The binder covers a surface of a MarR family winged helix-turn-helix transcriptional regulator from Alphaproteobacteria, running from a helix end and its loop, past an aspartate and a glycine, to a helix bearing a nonpolar patch. All structures and outcomes here are computed, and none reflects a measured affinity.

Target sequence: MPEALVLENAWTYKIAVLADLISRRITRTLQDVSTLNLSQWRVLAAIADRPGRTASEVVAVTPMDKGLVSRAAASLVADGLIERRASSADGRLSHLHLTPLGQATYDEILAALDLNGSTGRGRLSPAREKALLSDLSALIEAYGPR

Starting minibinder, 72 residues: SIEELLALLERYAREVEDPREKTFFANVRNYIEKLYRKFGGRAPRLHPSAFESLADSPLVREVERANRALLQ

The binder's second helix supplies most of the starting contacts. Replacements always refer to the binder, and each mutant is made from, and compared with, the best design so far.

The first mutant is p.Tyr31Met/p.Ser49Met. Tyr31, in helix 2, rests on target Leu81 and Leu101, while Ser49, in helix 3, grazes target Ala104 and Asp107. The pair is predicted to destabilize the complex. Both methionines keep those partners, so contacts explain little, though a flexible chain may fit the leucines less well than a ring.

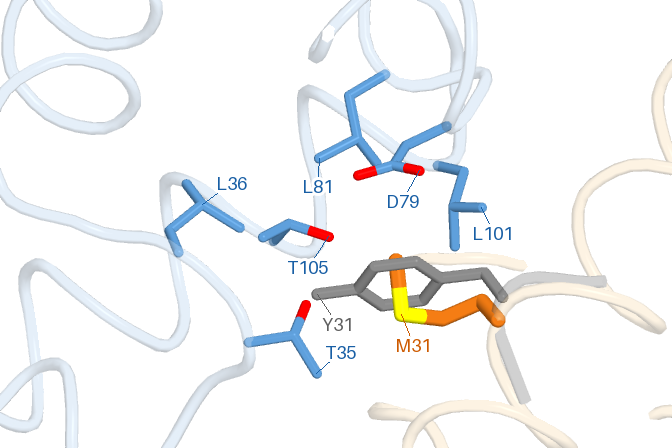
p.Tyr31Met near target Leu81 and Leu101, with the old side chain gray, the new one orange and target residues blue. Throughout, dashed lines are the polar contacts of just the one model drawn; a bond that most other predictions lack is treated as absent in the text.

In p.Asn27His/p.Phe39His, both sites lie in helix 2: Asn27 meets target Gly80, and Phe39 covers target Asp32, Val33 and Ser34. The prediction is a less stable complex. His27 keeps its contact, while His39 hydrogen-bonds to the Asp32 backbone but leaves Ser34. The polar bond may not repay the loss of the phenyl ring.

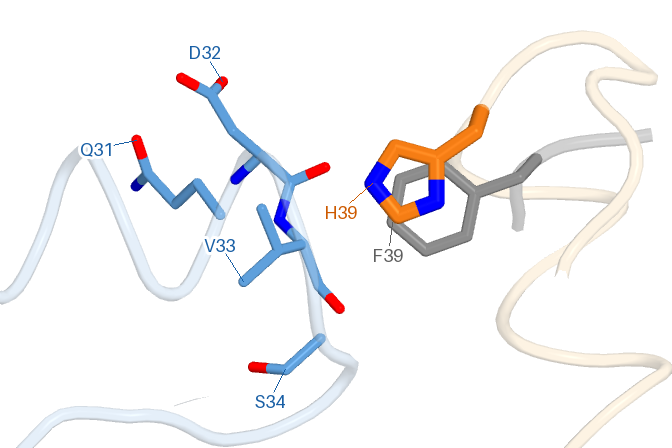
p.Phe39His beside target Asp32, Val33 and Ser34.

The mutant p.Tyr31Met/p.Phe39Met replaces the rings lying against target Leu81 and Leu101 and against target Asp32 to Ser34. It is predicted to destabilize the complex greatly. No reliable binding arrangement emerges, perhaps because these rigid rings help seat helix 2.

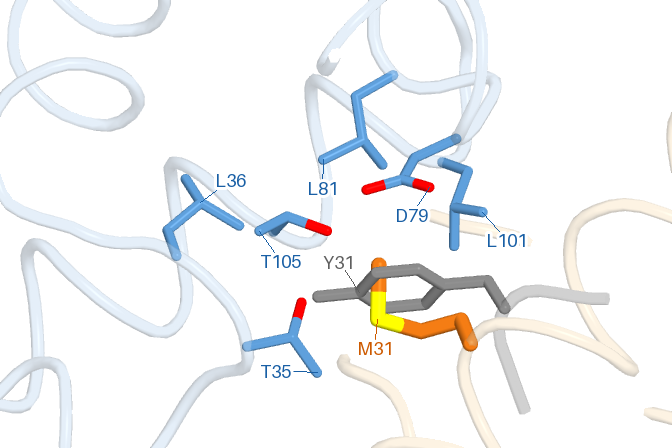
p.Tyr31Met among target Thr35, Leu81, Leu101 and Thr105.

Next, p.Leu35Gln/p.Ser53Ile alters Leu35 in helix 2, which brushes target Thr35, and Ser53 in helix 3, which just reaches target Pro100. Predicted stability falls. Ile53 sits more closely against the proline, but Gln35 only skims target Val33 to Thr35, possibly leaving its amide without a partner.

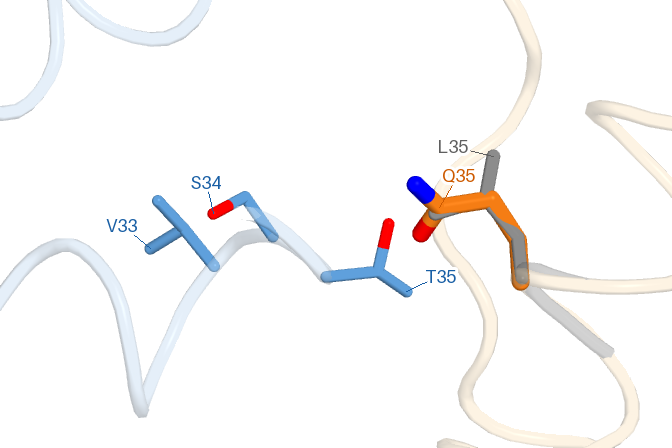
p.Leu35Gln facing target Val33, Ser34 and Thr35.

With p.Asn27Ser/p.Ala50Glu, the changes fall on Asn27, against target Gly80, and on Ala50 of helix 3, lightly touching target Pro100, Leu101 and Ala104. Strong destabilization is predicted, and the binder cannot be placed with confidence. A carboxylate probably suits this nonpolar patch poorly, although shortening residue 27 may contribute.

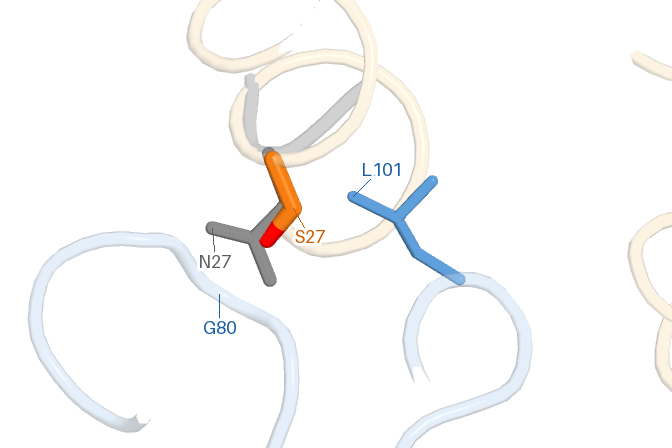
p.Asn27Ser overlaid on the earlier design's pose, near target Gly80 and Leu101.

The mutant p.Phe39His/p.Ala50Met changes the ring over target Asp32 to Ser34 and the alanine beside target Leu101. The complex is predicted to be far less stable. With no dependable pose, the effect of a more polar ring cannot be separated from that of a longer chain.

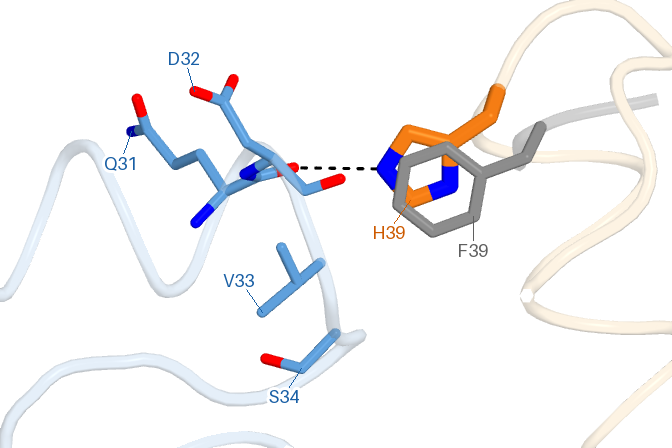
p.Phe39His alongside target Gln31 to Ser34.

In p.Lys34Asn/p.Lys38Asn, two helix 2 lysines touching target Thr35 are replaced. Lys34 also lies against target Asp79 and forms a salt bridge with it, and Lys38 hydrogen-bonds to the backbone of target Gln31 and Ser34. This is predicted to destabilize the complex severely. The binder's placement becomes uncertain, plausibly because asparagine has neither lysine's reach nor its charge.

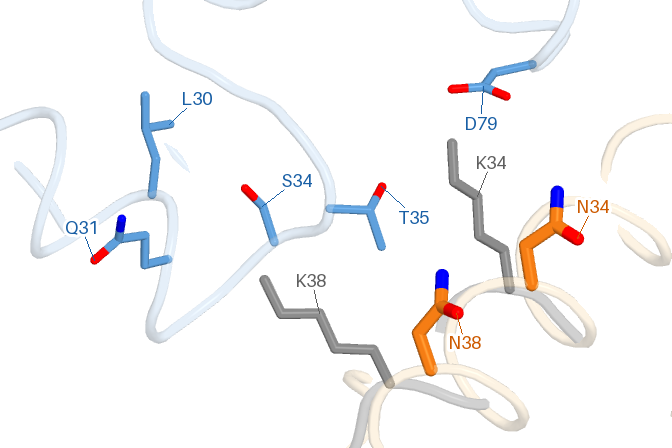
p.Lys34Asn/p.Lys38Asn overlaid on the earlier design's pose, with target Gln31, Ser34, Thr35 and Asp79.

The pair p.Phe39His/p.Ser49Val alters the phenylalanine on target Asp32 to Ser34 and the serine at the edge of target Ala104 and Asp107. A large loss of stability is predicted. No trustworthy contacts are available to explain it.

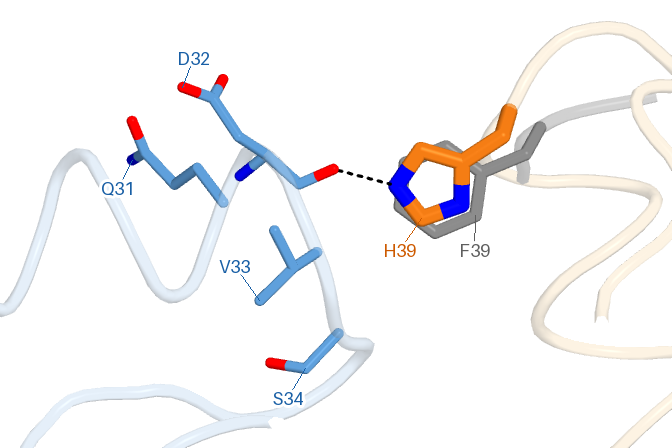
p.Phe39His near target Gln31, Asp32, Val33 and Ser34.

The mutant p.Lys38Gln/p.Phe39His changes neighbors that together hold target Gln31 to Thr35. It is predicted to destabilize the complex. Gln38 keeps the backbone hydrogen bonds but loses Thr35, and His39 bonds to the Gln31 and Asp32 backbone while giving up Val33 and Ser34. Hydrogen bonds seem a poor substitute for nonpolar coverage, and lysine's charge may matter too.

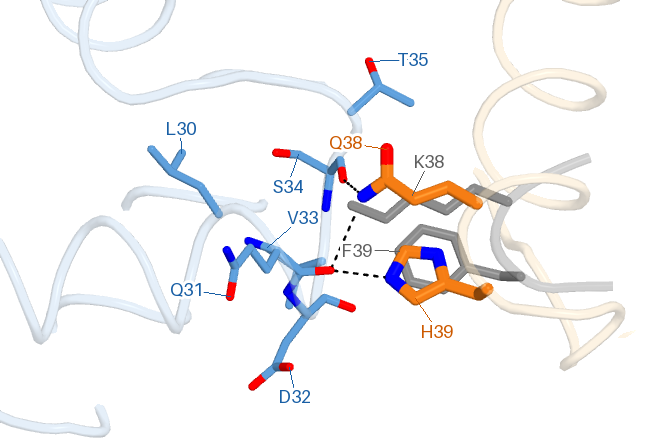
p.Lys38Gln/p.Phe39His beside target Leu30 to Thr35.

With p.Lys34Tyr/p.Phe39Tyr, tyrosines replace the lysine that touches target Thr35 and pairs with target Asp79, and the phenylalanine over target Asp32 to Ser34. The predicted result is a much less stable complex. No reliable pose is found, so the new contacts are unknown. Tyr34 lacks the positive charge for the salt bridge, which is one likely cost, and the added hydroxyl of Tyr39 may also fit poorly.

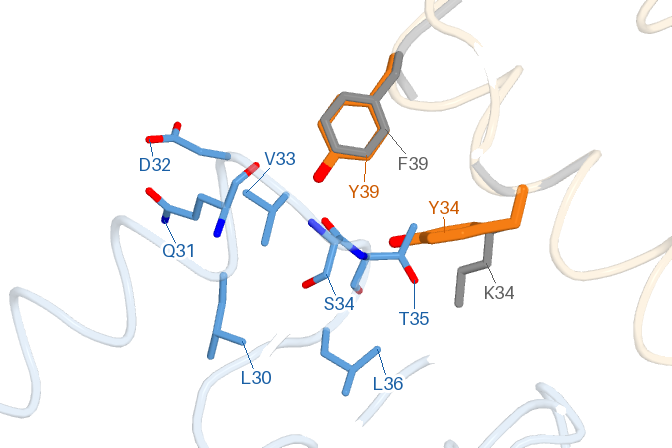
p.Lys34Tyr/p.Phe39Tyr overlaid on the earlier design's pose, beside target Leu30 to Leu36.

In p.Lys34His/p.Ala50Ile, the residues replaced are the lysine paired with target Asp79 and the alanine skimming target Pro100, Leu101 and Ala104. The modelled complex is destabilized. His34 makes a hydrogen bond in place of the salt bridge. Ile50 settles on target Leu101 as binder Leu46 leaves it, so the mutant may be losing a charge pair while merely exchanging nonpolar contacts there.

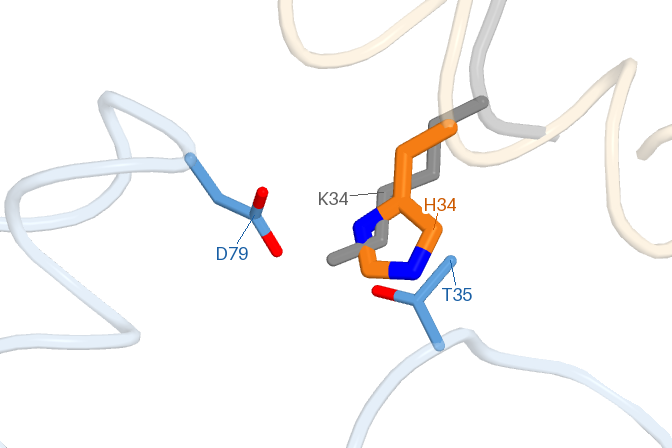
p.Lys34His beside target Thr35 and Asp79.

The mutant p.Tyr31His/p.Leu35Met changes the ring on target Leu81 and Leu101 and the leucine grazing target Thr35. It is predicted to stabilize the complex and succeeds the starting sequence as the best design so far. His31 retains Leu101, Met35 lies against target Ser34, and binder Lys34 keeps its salt bridge despite looser contact with target Asp79. A smaller ring and an unbranched chain may seat helix 2 better, but neither is tested alone.

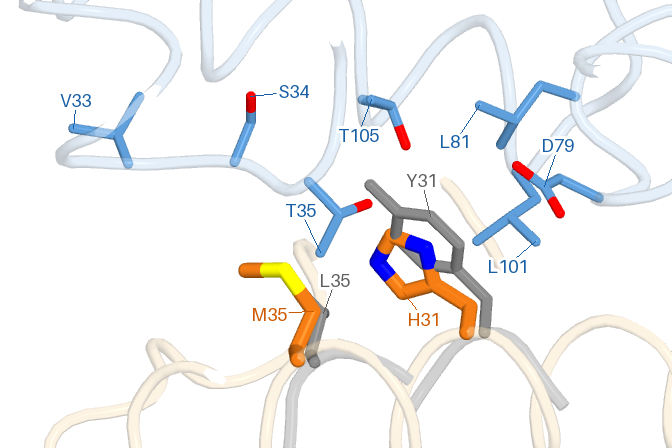
p.Tyr31His/p.Leu35Met among target Ser34, Thr35, Leu81 and Leu101.

On that background comes p.Lys34His/p.Ser49Arg. Lys34 touches target Thr35 and pairs with target Asp79, while Ser49 only brushes target Ala104. Predicted stability drops sharply. His34 keeps just Thr35, and Arg49 meets target Gln103 and forms a salt bridge with target Asp107. The new charge pair apparently cannot stand in for the one at Asp79.

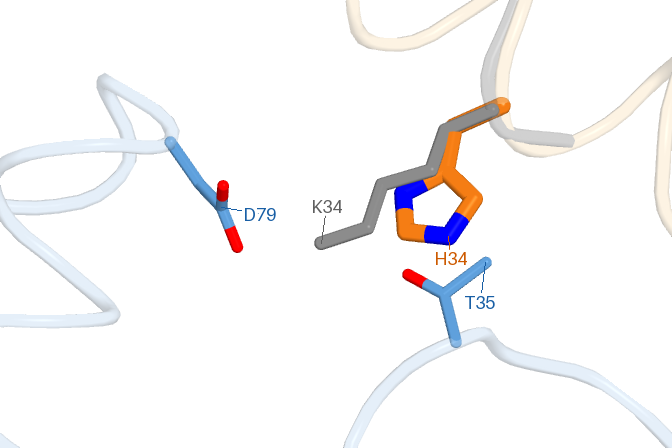
p.Lys34His near target Thr35 and Asp79.

In p.Ala50Leu/p.Leu70Ala, Ala50 starts in light contact with target Pro100 and Ala104, and Leu70, in helix 4, has no lasting target contact. The pair is predicted to stabilize the complex, and both replacements are kept. Leu50 nestles against target Pro100, Leu101 and Ala104, binder Phe24 gains Pro100, and binder Leu46 leaves Leu101. Fuller coverage of the nonpolar patch is the likely reason, though an indirect effect of Ala70 remains possible.

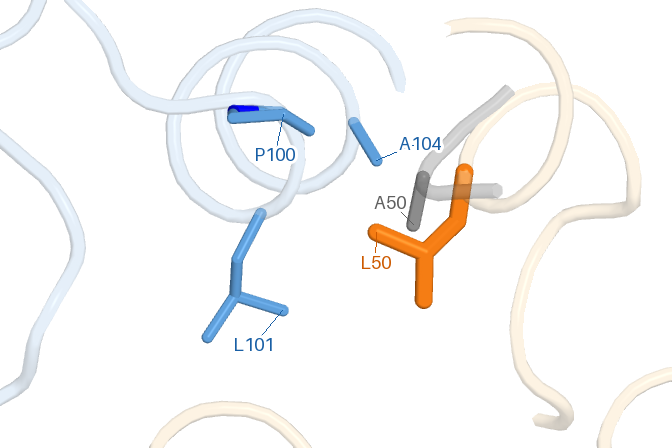
p.Ala50Leu facing target Pro100, Leu101 and Ala104.

The mutant p.Ser53Ala/p.Asn67Tyr replaces Ser53, now resting on target Pro100, and Asn67 of helix 4, which has no steady target partner. A more stable complex is predicted, and the pair carries forward. Ala53 stays on the proline and Tyr67 gains no partner, so contacts do not explain the improvement. Alanine's preference for helices may help.

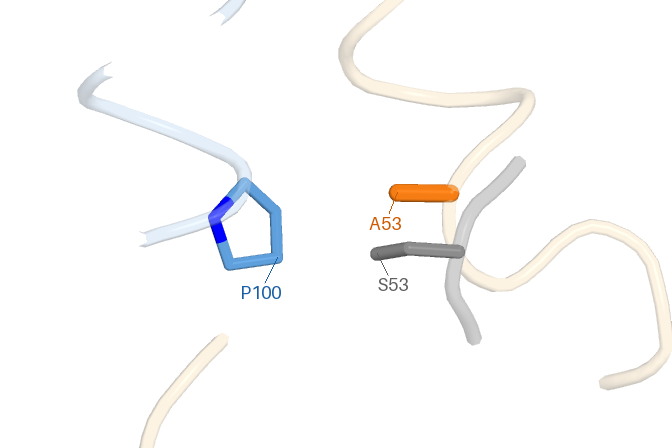
p.Ser53Ala beside target Pro100.

With p.Arg37Lys/p.Leu54Tyr, the sites are Arg37 in helix 2, without a persistent target contact, and loop residue Leu54, which grazes target Pro100. Predicted stability is essentially unchanged, and the pair is not kept. Both new residues remain just as peripheral, which probably accounts for the result.

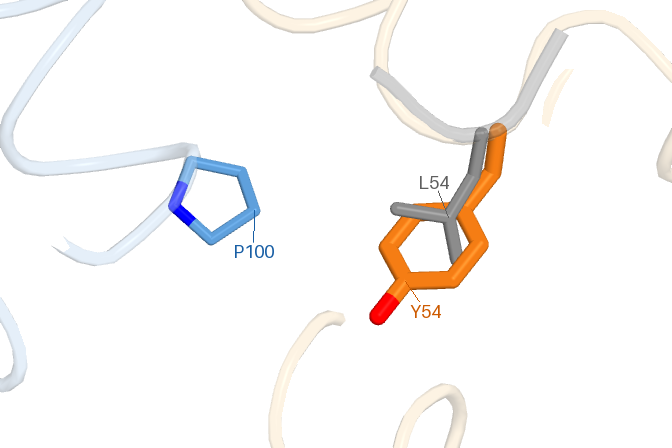
p.Leu54Tyr near target Pro100.

In p.Lys34Arg/p.Ser49Thr, the lysine touches target Thr35 and pairs with target Asp79, and the serine now hydrogen-bonds to target Asp107. The complex is predicted to be about as stable as before, so the best design so far stands. Arg34 keeps the salt bridge and adds a bond to the Asp79 backbone but leaves Thr35. Thr49 keeps its hydrogen bond, and binder Asn27 gains one to the backbone of target Gly80. Preserving the charge and the hydroxyl seems sufficient, with no evident benefit from the extra bonds.

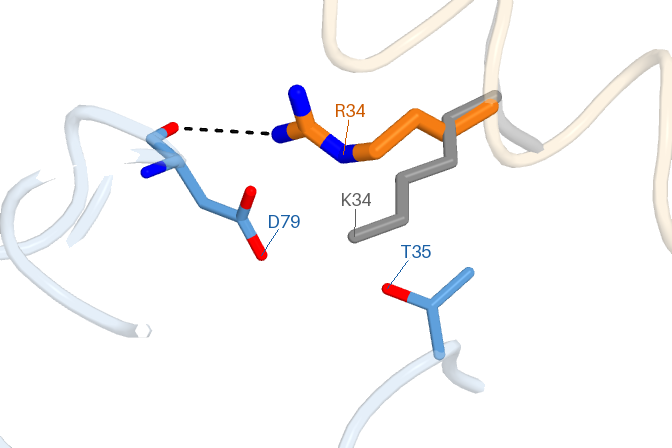
p.Lys34Arg with target Thr35 and Asp79.

The best design overall carries p.Tyr31His/p.Leu35Met/p.Ala50Leu/p.Ser53Ala/p.Asn67Tyr/p.Leu70Ala. Its interface is modelled with confidence, and its complex is predicted to be far more stable than the starting one.

Final sequence: SIEELLALLERYAREVEDPREKTFFANVRNHIEKMYRKFGGRAPRLHPSLFEALADSPLVREVERAYRAALQ

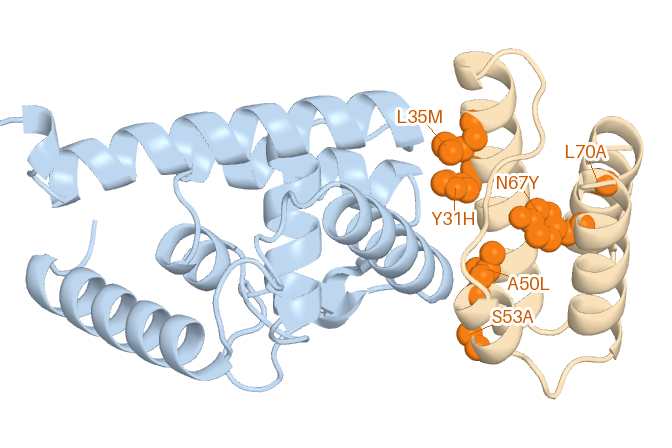
The final complex, with the target pale blue, the binder pale orange and side chains that differ from the start as orange spheres.

Because replacements come in pairs, preferences at single positions are inferences. On binder helix 2, the predictions favor a long positive side chain at 34 for target Asp79, lysine at 38 for the backbone of target Gln31 and Ser34, and phenylalanine at 39 over target Asp32 to Ser34. They also favor histidine at 31 on target Leu101 together with methionine at 35 on target Ser34. On helix 3, they favor leucine at 50 and alanine at 53 for the nonpolar patch around target Pro100, with a small hydroxyl side chain at 49 for target Asp107. Binder Phe24 on target Pro100, Asn27 on target Gly80 and His47 on target Ala104, Asp107 and Glu108 complete the interface. The predictions argue against removing the charge at binder 34 or 38, replacing Phe39 even with another ring, or placing methionine at 31, glutamine at 35 or glutamate at 50.